Client: The target is a putative gamma-glutamylcyclotransferase from Desulfobacterales.

Target sequence: MNIFAYGTLWIPDVMYAVTAREFRFKNAILRGYARFTVKGESYPGIIPVTDAVTEGIIYFDVDELSLERLDAFEGDLYQRKPVRVETKEREIQDAEAYVVKPKFRDHLSSSDWNMKEFDQKHLKAFLETYQGFQKNL

Starting nanobody: QVQLQESGGGLVQPGGSLRLSCAASGFTISRYVLRWYRQAPGEEREFVAFILSYTDATNYADSVKGRFTISRDNGKNTLYLQMNSLKPEDTAVYFCVAERPGYDDSWGQGTQVTVSS

The predicted pose of the binder on its target:
């Protein structure tokens, strides 16, 4: 299974902290979804928005055990949905992405999430609080 | 210009040791996932080891665990592979790779390691 990551999992160290696995990745974009910060949190979510574009990466060949760990990490706010992403080489790839459930749409702010800001201000603390499956969302 | 250059390869006897270096120029390695691959003649390129960008978490191919150690020195902008207890099956060209989300990958040209009596 391929996974499109647009938020905290965009950082390979976070993916490794959650799954204990490393995966090949490429830069990719997802059309038709917009990314926003979750209110009161350091992490984002996406929802369908016509003509929006969200950048991220695609992780290749994510195994079933890793998917279970990712589902547990993402928790109830998100559902994993089929998407199609475009790589930098213009290849279309099938993947799944964690999309905010419609019933939780009001948990999103109106502001985009910034990966550089997260890296600079929040990543160290975020990694210190997660120890694989021992942490709950 | 972004470049990776491997060095430290050569001919060594079985049971010997080598230290490979991979010097980066044109970028700083501190935010990159760094990997070693190897390729023997007529074979597919094989994963050897990685070291992550922020946590320095490492892992190894089963065939090299306990014998090889990957490390980085951000001050020298250099990736290393310490290879101990070398075996004839370790004979290959060794490549370093630097990867970062949002950036193109950088590959070295490779350095030959030959383990032979």
């Amino acid at each position: 299974m391929n996974i499109f990551a647009y938020g905290t999992l965009w950082i390979p160290d976070v993916m490794y902290a959650v799954t204990a696995r490393e995966f090949r990745f490429k830069n990719a974009i997802l059309r038709g979804y917009a990314r926003f910060t979750v209110k009161g949190e350091s992490y984002p979510g996406i929802i369908p928005v016509t003509d929006a574009v969200t950048e991220g990466i695609i992780y290749f060949d994510v195994d079933e055990l890793s998917l279970e760990r990712l589902d547990a990490f993402e928790g109830d706010l998100y559902q994993r949905k089929p998407v199609r992403v475009e790589t930098k080489e213009r290849e279309i790839q099938d993947a799944e992405a964690y999309v905010v459930k419609p019933k939780f749409r009001d948990h999103l702010s109106s502001s985009d999430w910034n990966m550089k800001e997260f890296d600079q201000k929040h990543l160290k603390a975020f990694l210190e609080t997660y120890q694989g499956f021992q942490k709950n969302l | 210009q972004v470049q990776l250059q491997e060095s430290g390869g050569g001919l060594v006897q079985p049971g010997g040791s080598l230290r490979l270096s991979c010097a980066a120029s044109g970028f700083t390695i501190s935010r990159y996932v760094l990997r070693w691959y190897r390729q023997a003649p007529g074979e597919e390129r094989e994963f050897v080891a990685f070291i992550l960008s922020y946590t320095d978490a490492t892992n190894y191919a089963d065939s090299v665990k306990g014998r090889f150690t990957i490390s980085r020195d951000n001050g020298k902008n250099t990736l290393y592979l310490q290879m101990n207890s070398l075996k004839p099956e370790d004979t290959a060209v060794y490549f370093c790779v630097a990867e970062r989300p949002g950036y193109d990958d950088s590959w070295g040209q490779g350095t030959q390691v030959t383990v032979s009596s």

Consultant: All structures and changes in binding here are computed predictions, not laboratory measurements.

Client: Numbering each chain sequentially, what do the nanobody mutations A57P in CDR2 and P101R and D104E in CDR3 do?

Consultant: The modelled interaction gets weaker. Neither the starting design nor this mutant is placed reliably on the target, so contacts cannot say why. The start remains the parent, the design we build on.

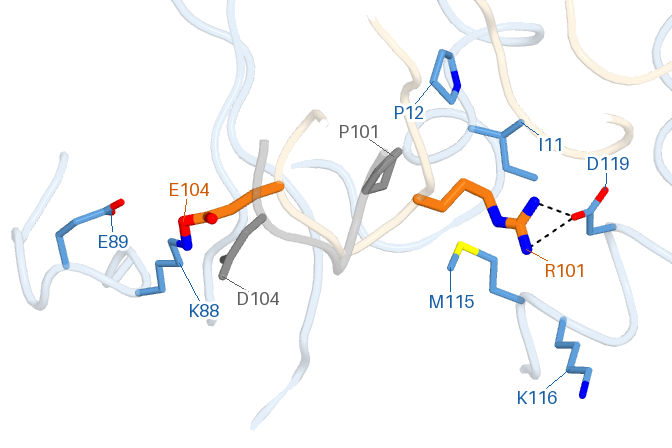
P101R and D104E near target I11, K88, M115 and D119, with old side chains gray, new ones orange and target residues blue. In every panel, a dashed line is a polar contact in that particular model; some don't hold up in repeat predictions, and the text doesn't count them.

Client: What about Y54R in CDR2?

Consultant: The modelled interface deteriorates. An aromatic ring gives way to a positive charge, but there is no dependable pose to interpret.

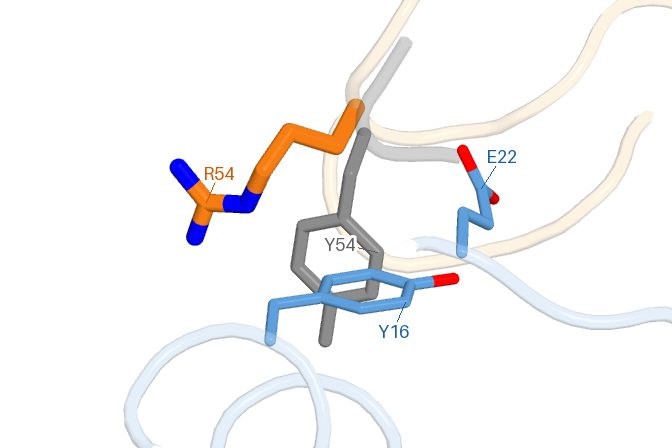
Y54R near target Y16 and E22, with the old binder laid onto the new pose.

Client: And D104Y in CDR3?

Consultant: The prediction is about the same. Trading the acid for a ring leaves the placement unresolved, and D104 stays.

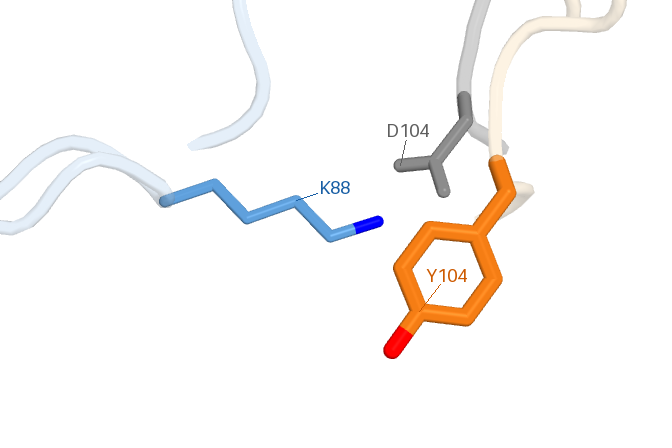
D104Y with target K88.

Client: How does Y54N fare?

Consultant: It weakens the modelled interaction. Like arginine, the small amide does worse than tyrosine, though the pose is too uncertain to give a reason.

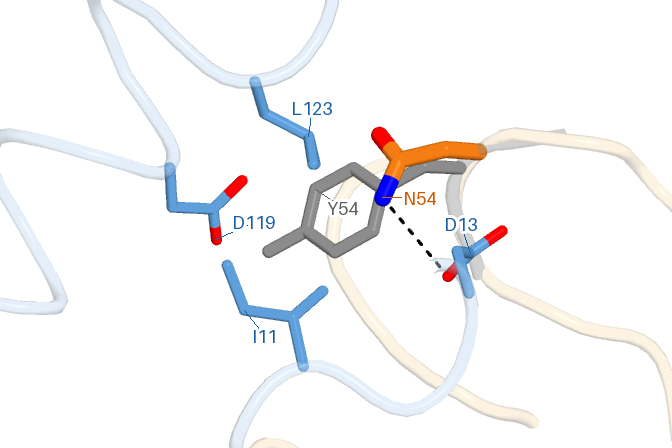
Y54N with target I11, D13, D119 and L123.

Client: Suppose we combine S53A and D56G in CDR2 with E99Q in CDR3?

Consultant: The modelled interaction gets far stronger, and this mutant becomes the parent. A credible pose appears: binder A53 hydrogen-bonds through its backbone to target D13, which G56 grazes. Binder Q99 lies against target F25 and hydrogen-bonds to its backbone. Removing acids near the acidic D13 and the nonpolar F25 plausibly helps, but no single mutation can take the credit.

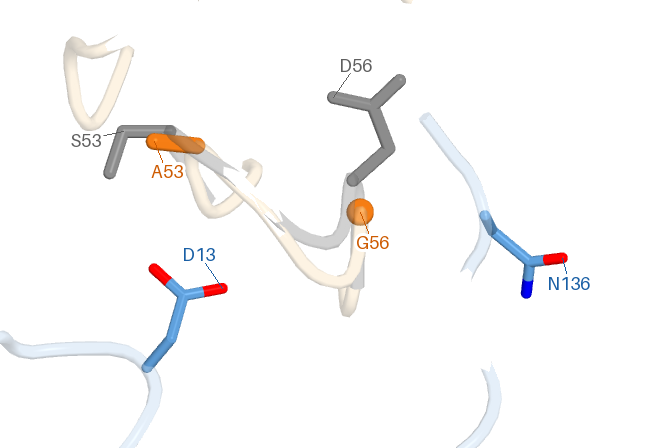
S53A and D56G with target D13 and N136.

Client: What does T58I in CDR2 do?

Consultant: The modelled interface is essentially unchanged. Either side chain only brushes target Y16, so the extra hydrophobicity probably has little to work with. The parent keeps T58.

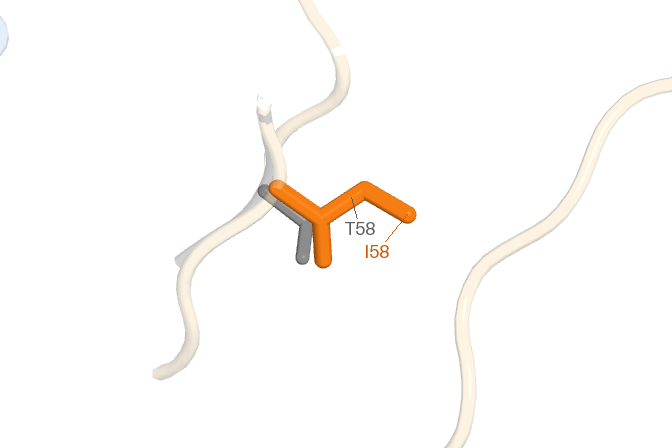
T58I, with no target residue close enough to draw.

Client: And R31T in CDR1?

Consultant: The modelled interaction holds level. Binder R31 forms a salt bridge with target D119, whereas threonine makes no lasting contact, which suggests the bridge is dispensable in this parent. With nothing gained, R31 stays.

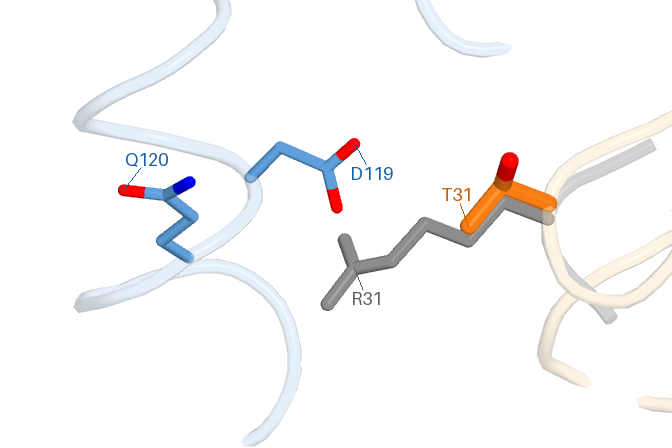
R31T with target D119 and Q120.

Client: What happens with D105E in CDR3?

Consultant: There is no appreciable change in the prediction. Neither the shorter nor the longer acid engages the target consistently in this pose, and D105 is retained.

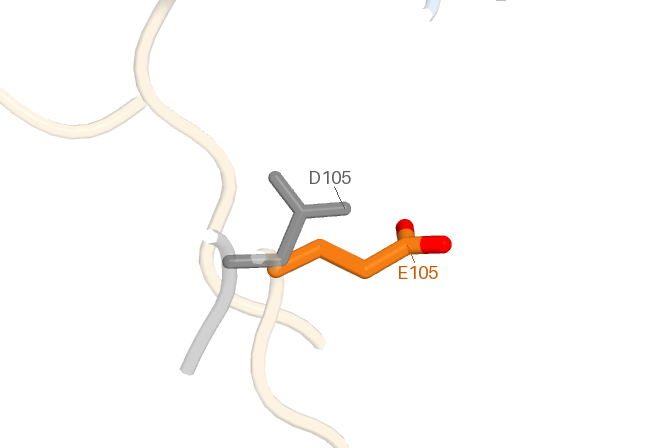
D105E, with no target residue within drawing range.

Client: How about Q99F in CDR3?

Consultant: The modelled interface improves, and the mutation is carried forward. Glutamine's hydrogen bond is gone, but the ring rests against target P12 and I57 as well as F25, a nonpolar patch that probably suits it better.

The pose also shifts. Binder R35, F47 and F50 gain packing against target F25, R24 and F23, respectively. Meanwhile R35 loses its salt bridge to target E22, F50 leaves target Y16, and Y54 leaves target I11. The gain may therefore not be purely local.

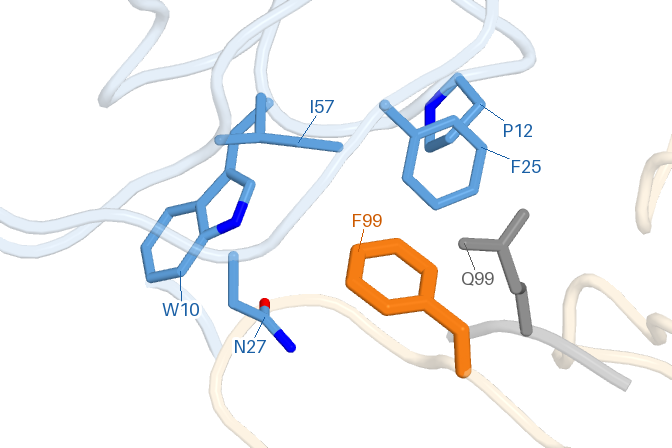
Q99F with target W10, P12, F25, N27 and I57.

Client: What of F50D, T55S and T58V together in CDR2?

Consultant: The modelled interaction weakens, so the parent stands. The mutant adopts a different pose. Binder F50 covers target E22, F23 and F25, while D50 instead forms a salt bridge with target R24. Binder T55 hydrogen-bonds to target D13 and nestles against D13 and Y16, while S55 makes a backbone hydrogen bond to E22. Position 58 loses its faint touch on E22. Lost packing is a likely cost, but the three effects cannot be separated.

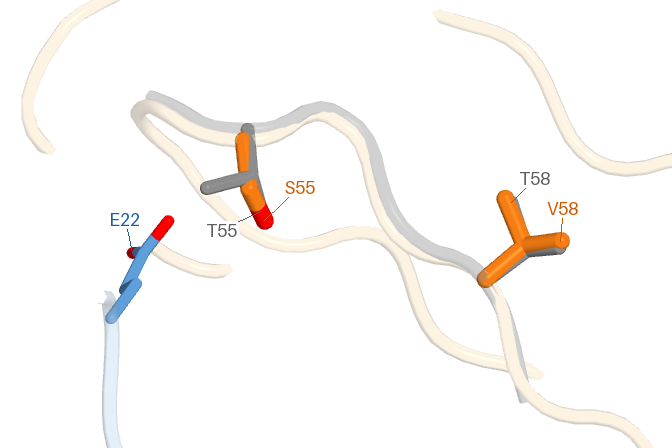
T55S and T58V near target E22, with the old binder superimposed on the new pose.

Client: And R35L in CDR1?

Consultant: The modelled interface improves greatly, making this the new parent. Arginine leans on target F25 and leucine hardly reaches it, so added contact is not the explanation. Perhaps R35, no longer paired with target E22, is a charge that is costly to bury beside a nonpolar patch, and leucine removes that cost.

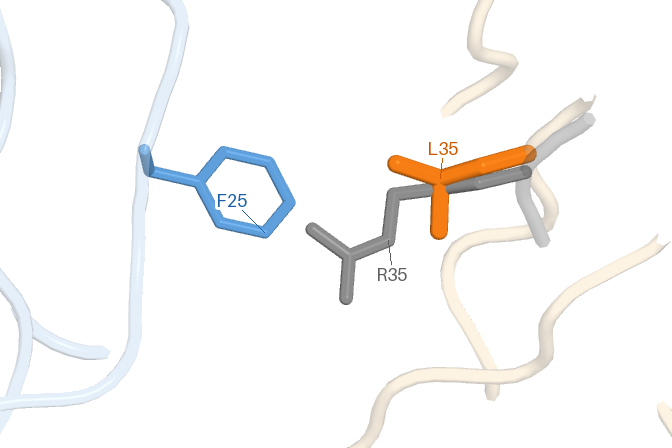
R35L with target F25.

Client: What does F99Y do?

Consultant: The modelled interaction is about as strong as before. Tyrosine keeps the packing against target P12, F25 and I57, adds contact with N27, and hydrogen-bonds to W10 and N27. Those bonds may only repay the cost of taking the hydroxyl out of water. F99 stays.

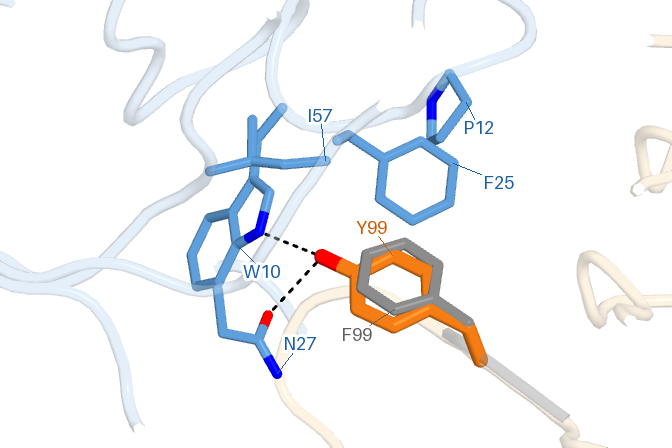
F99Y with target W10, P12, F25, N27 and I57.

Client: How does Y103T in CDR3 turn out?

Consultant: The modelled interface deteriorates. Binder Y103 lies along target K116 and hydrogen-bonds to Q120, while threonine holds no persistent contact. New hydrogen bonds from binder Y54 to target D119 and from binder N59 to target R24 apparently fail to compensate.

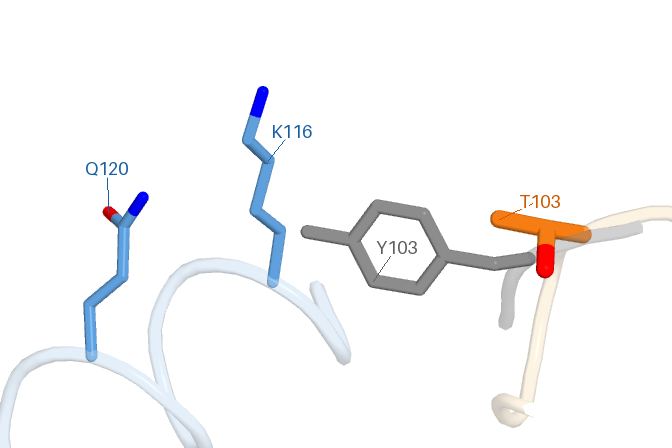
Y103T with target K116 and Q120.

Client: And Y103S?

Consultant: This also gives a weaker modelled interaction than the parent. Serine gives up target K116 and Q120 and merely skims N27, although binder Y54 again bonds to target D119. A hydroxyl seems insufficient without the ring's reach and surface, so Y103 remains.

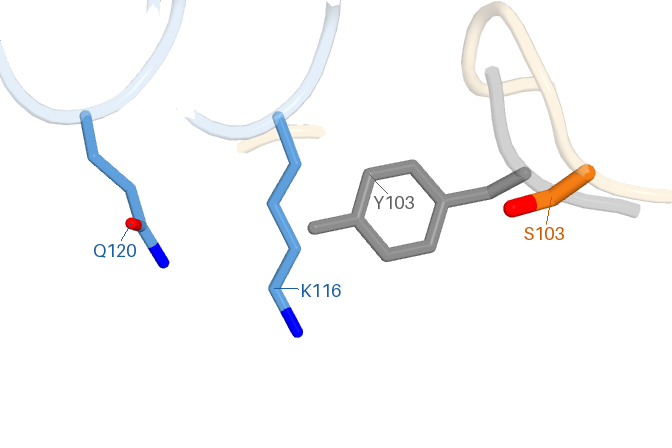
Y103S with target K116 and Q120.

Client: What about G56R in CDR2 with P101L and Y103R in CDR3?

Consultant: The modelled interface deteriorates sharply, and none is kept. Binder position 56 still just grazes target D13, and L101 meets target W10, I11 and M115 as proline does. R103 exchanges tyrosine's contacts for a backbone hydrogen bond to target N27.

Elsewhere, binder F99 trades target P12 for N27, binder D105 loses the hydrogen bond it has to N27 in this parent, and binder Y54 gains one to target D119. Losing Y103 probably contributes, given the single mutants, but the other two mutations may matter too.

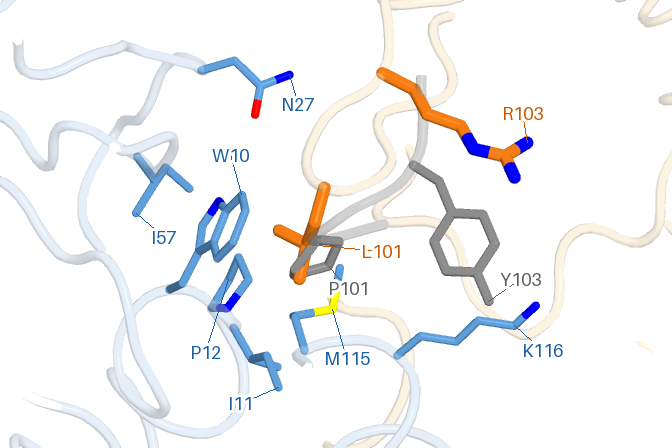
P101L and Y103R with target W10, I11, N27, M115 and K116.

Client: What comes of F99D?

Consultant: A far weaker modelled interaction, so F99 stays. Aspartate hydrogen-bonds to target N27 but abandons P12, F25 and I57. Binder L52 also loses target Y16, and binder D105 its bond to N27. With phenylalanine and tyrosine level and glutamine behind, this patch appears to favor a ring and tolerate an acid poorly.

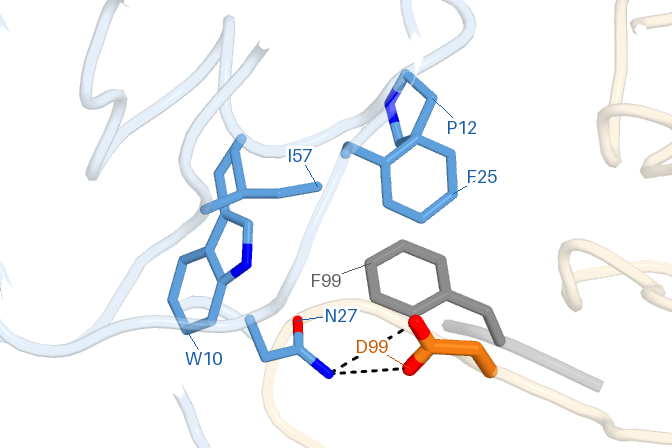
F99D with target W10, P12, F25, N27 and I57.

Client: And Y54L and A57L in CDR2 with Y103I in CDR3?

Consultant: The modelled interaction gets much weaker, and the parent is kept. Binder L54 preserves the backbone hydrogen bond to target D13 and the packing against D13, L123 and L127, and L57 still meets target Y16. However, I103 finds no stable partner, and binder L52 and T55 lose their packing against target Y16 and D13, respectively. The missing Y103 contacts and a disturbed CDR2 could both be responsible.

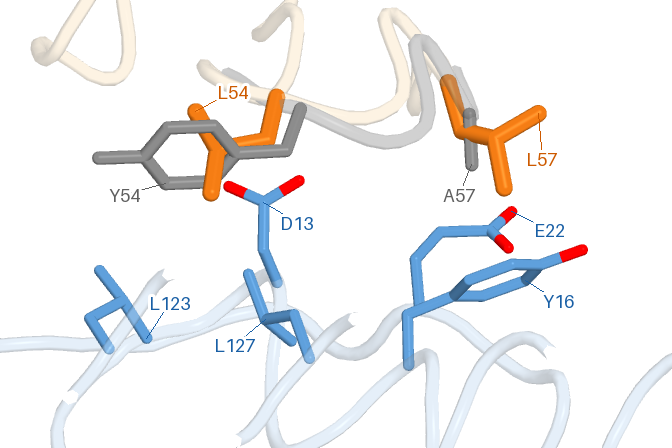
Y54L and A57L with target D13, Y16, E22, L123 and L127.

Client: Which design is best overall?

Consultant: The one carrying R35L, S53A, D56G and E99F, the last reached by way of glutamine. Its interface is confidently predicted, and its modelled interaction is far stronger than the starting design's.

Final sequence: QVQLQESGGGLVQPGGSLRLSCAASGFTISRYVLLWYRQAPGEEREFVAFILAYTGATNYADSVKGRFTISRDNGKNTLYLQMNSLKPEDTAVYFCVAFRPGYDDSWGQGTQVTVSS

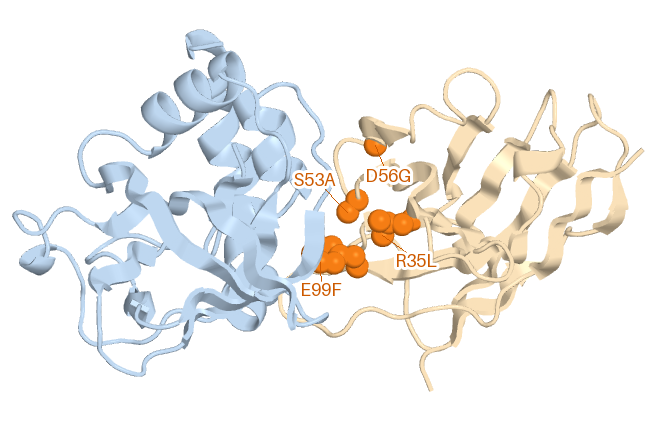
The whole final complex, with the target pale blue, the binder pale orange and the side chains that differ from the start as orange spheres.

Client: So what does this target want from a binder?

Consultant: The predictions favor an aromatic ring at binder position 99, against target P12, F25 and I57, and leucine over arginine nearby at 35. They also favor tyrosine at 103, reaching target K116 and Q120. Single mutations support all three preferences.

In CDR2, the favored design has backbone hydrogen bonds from A53, Y54 and T55 to target D13, nonpolar L52 and A57 against target Y16, and the F50 ring across target E22, F23 and F25. In CDR3, P101 covers target W10, I11 and M115. The evidence for these comes mostly from contacts and combined mutations, so their individual needs are less certain. Binder R31 and R100 pair with target D119, though R31 appears replaceable in an earlier parent.

The predictions argue against charged side chains beside the target's F25 patch, small residues at binder position 103, and giving up aromatic packing for an extra hydrogen bond or salt bridge.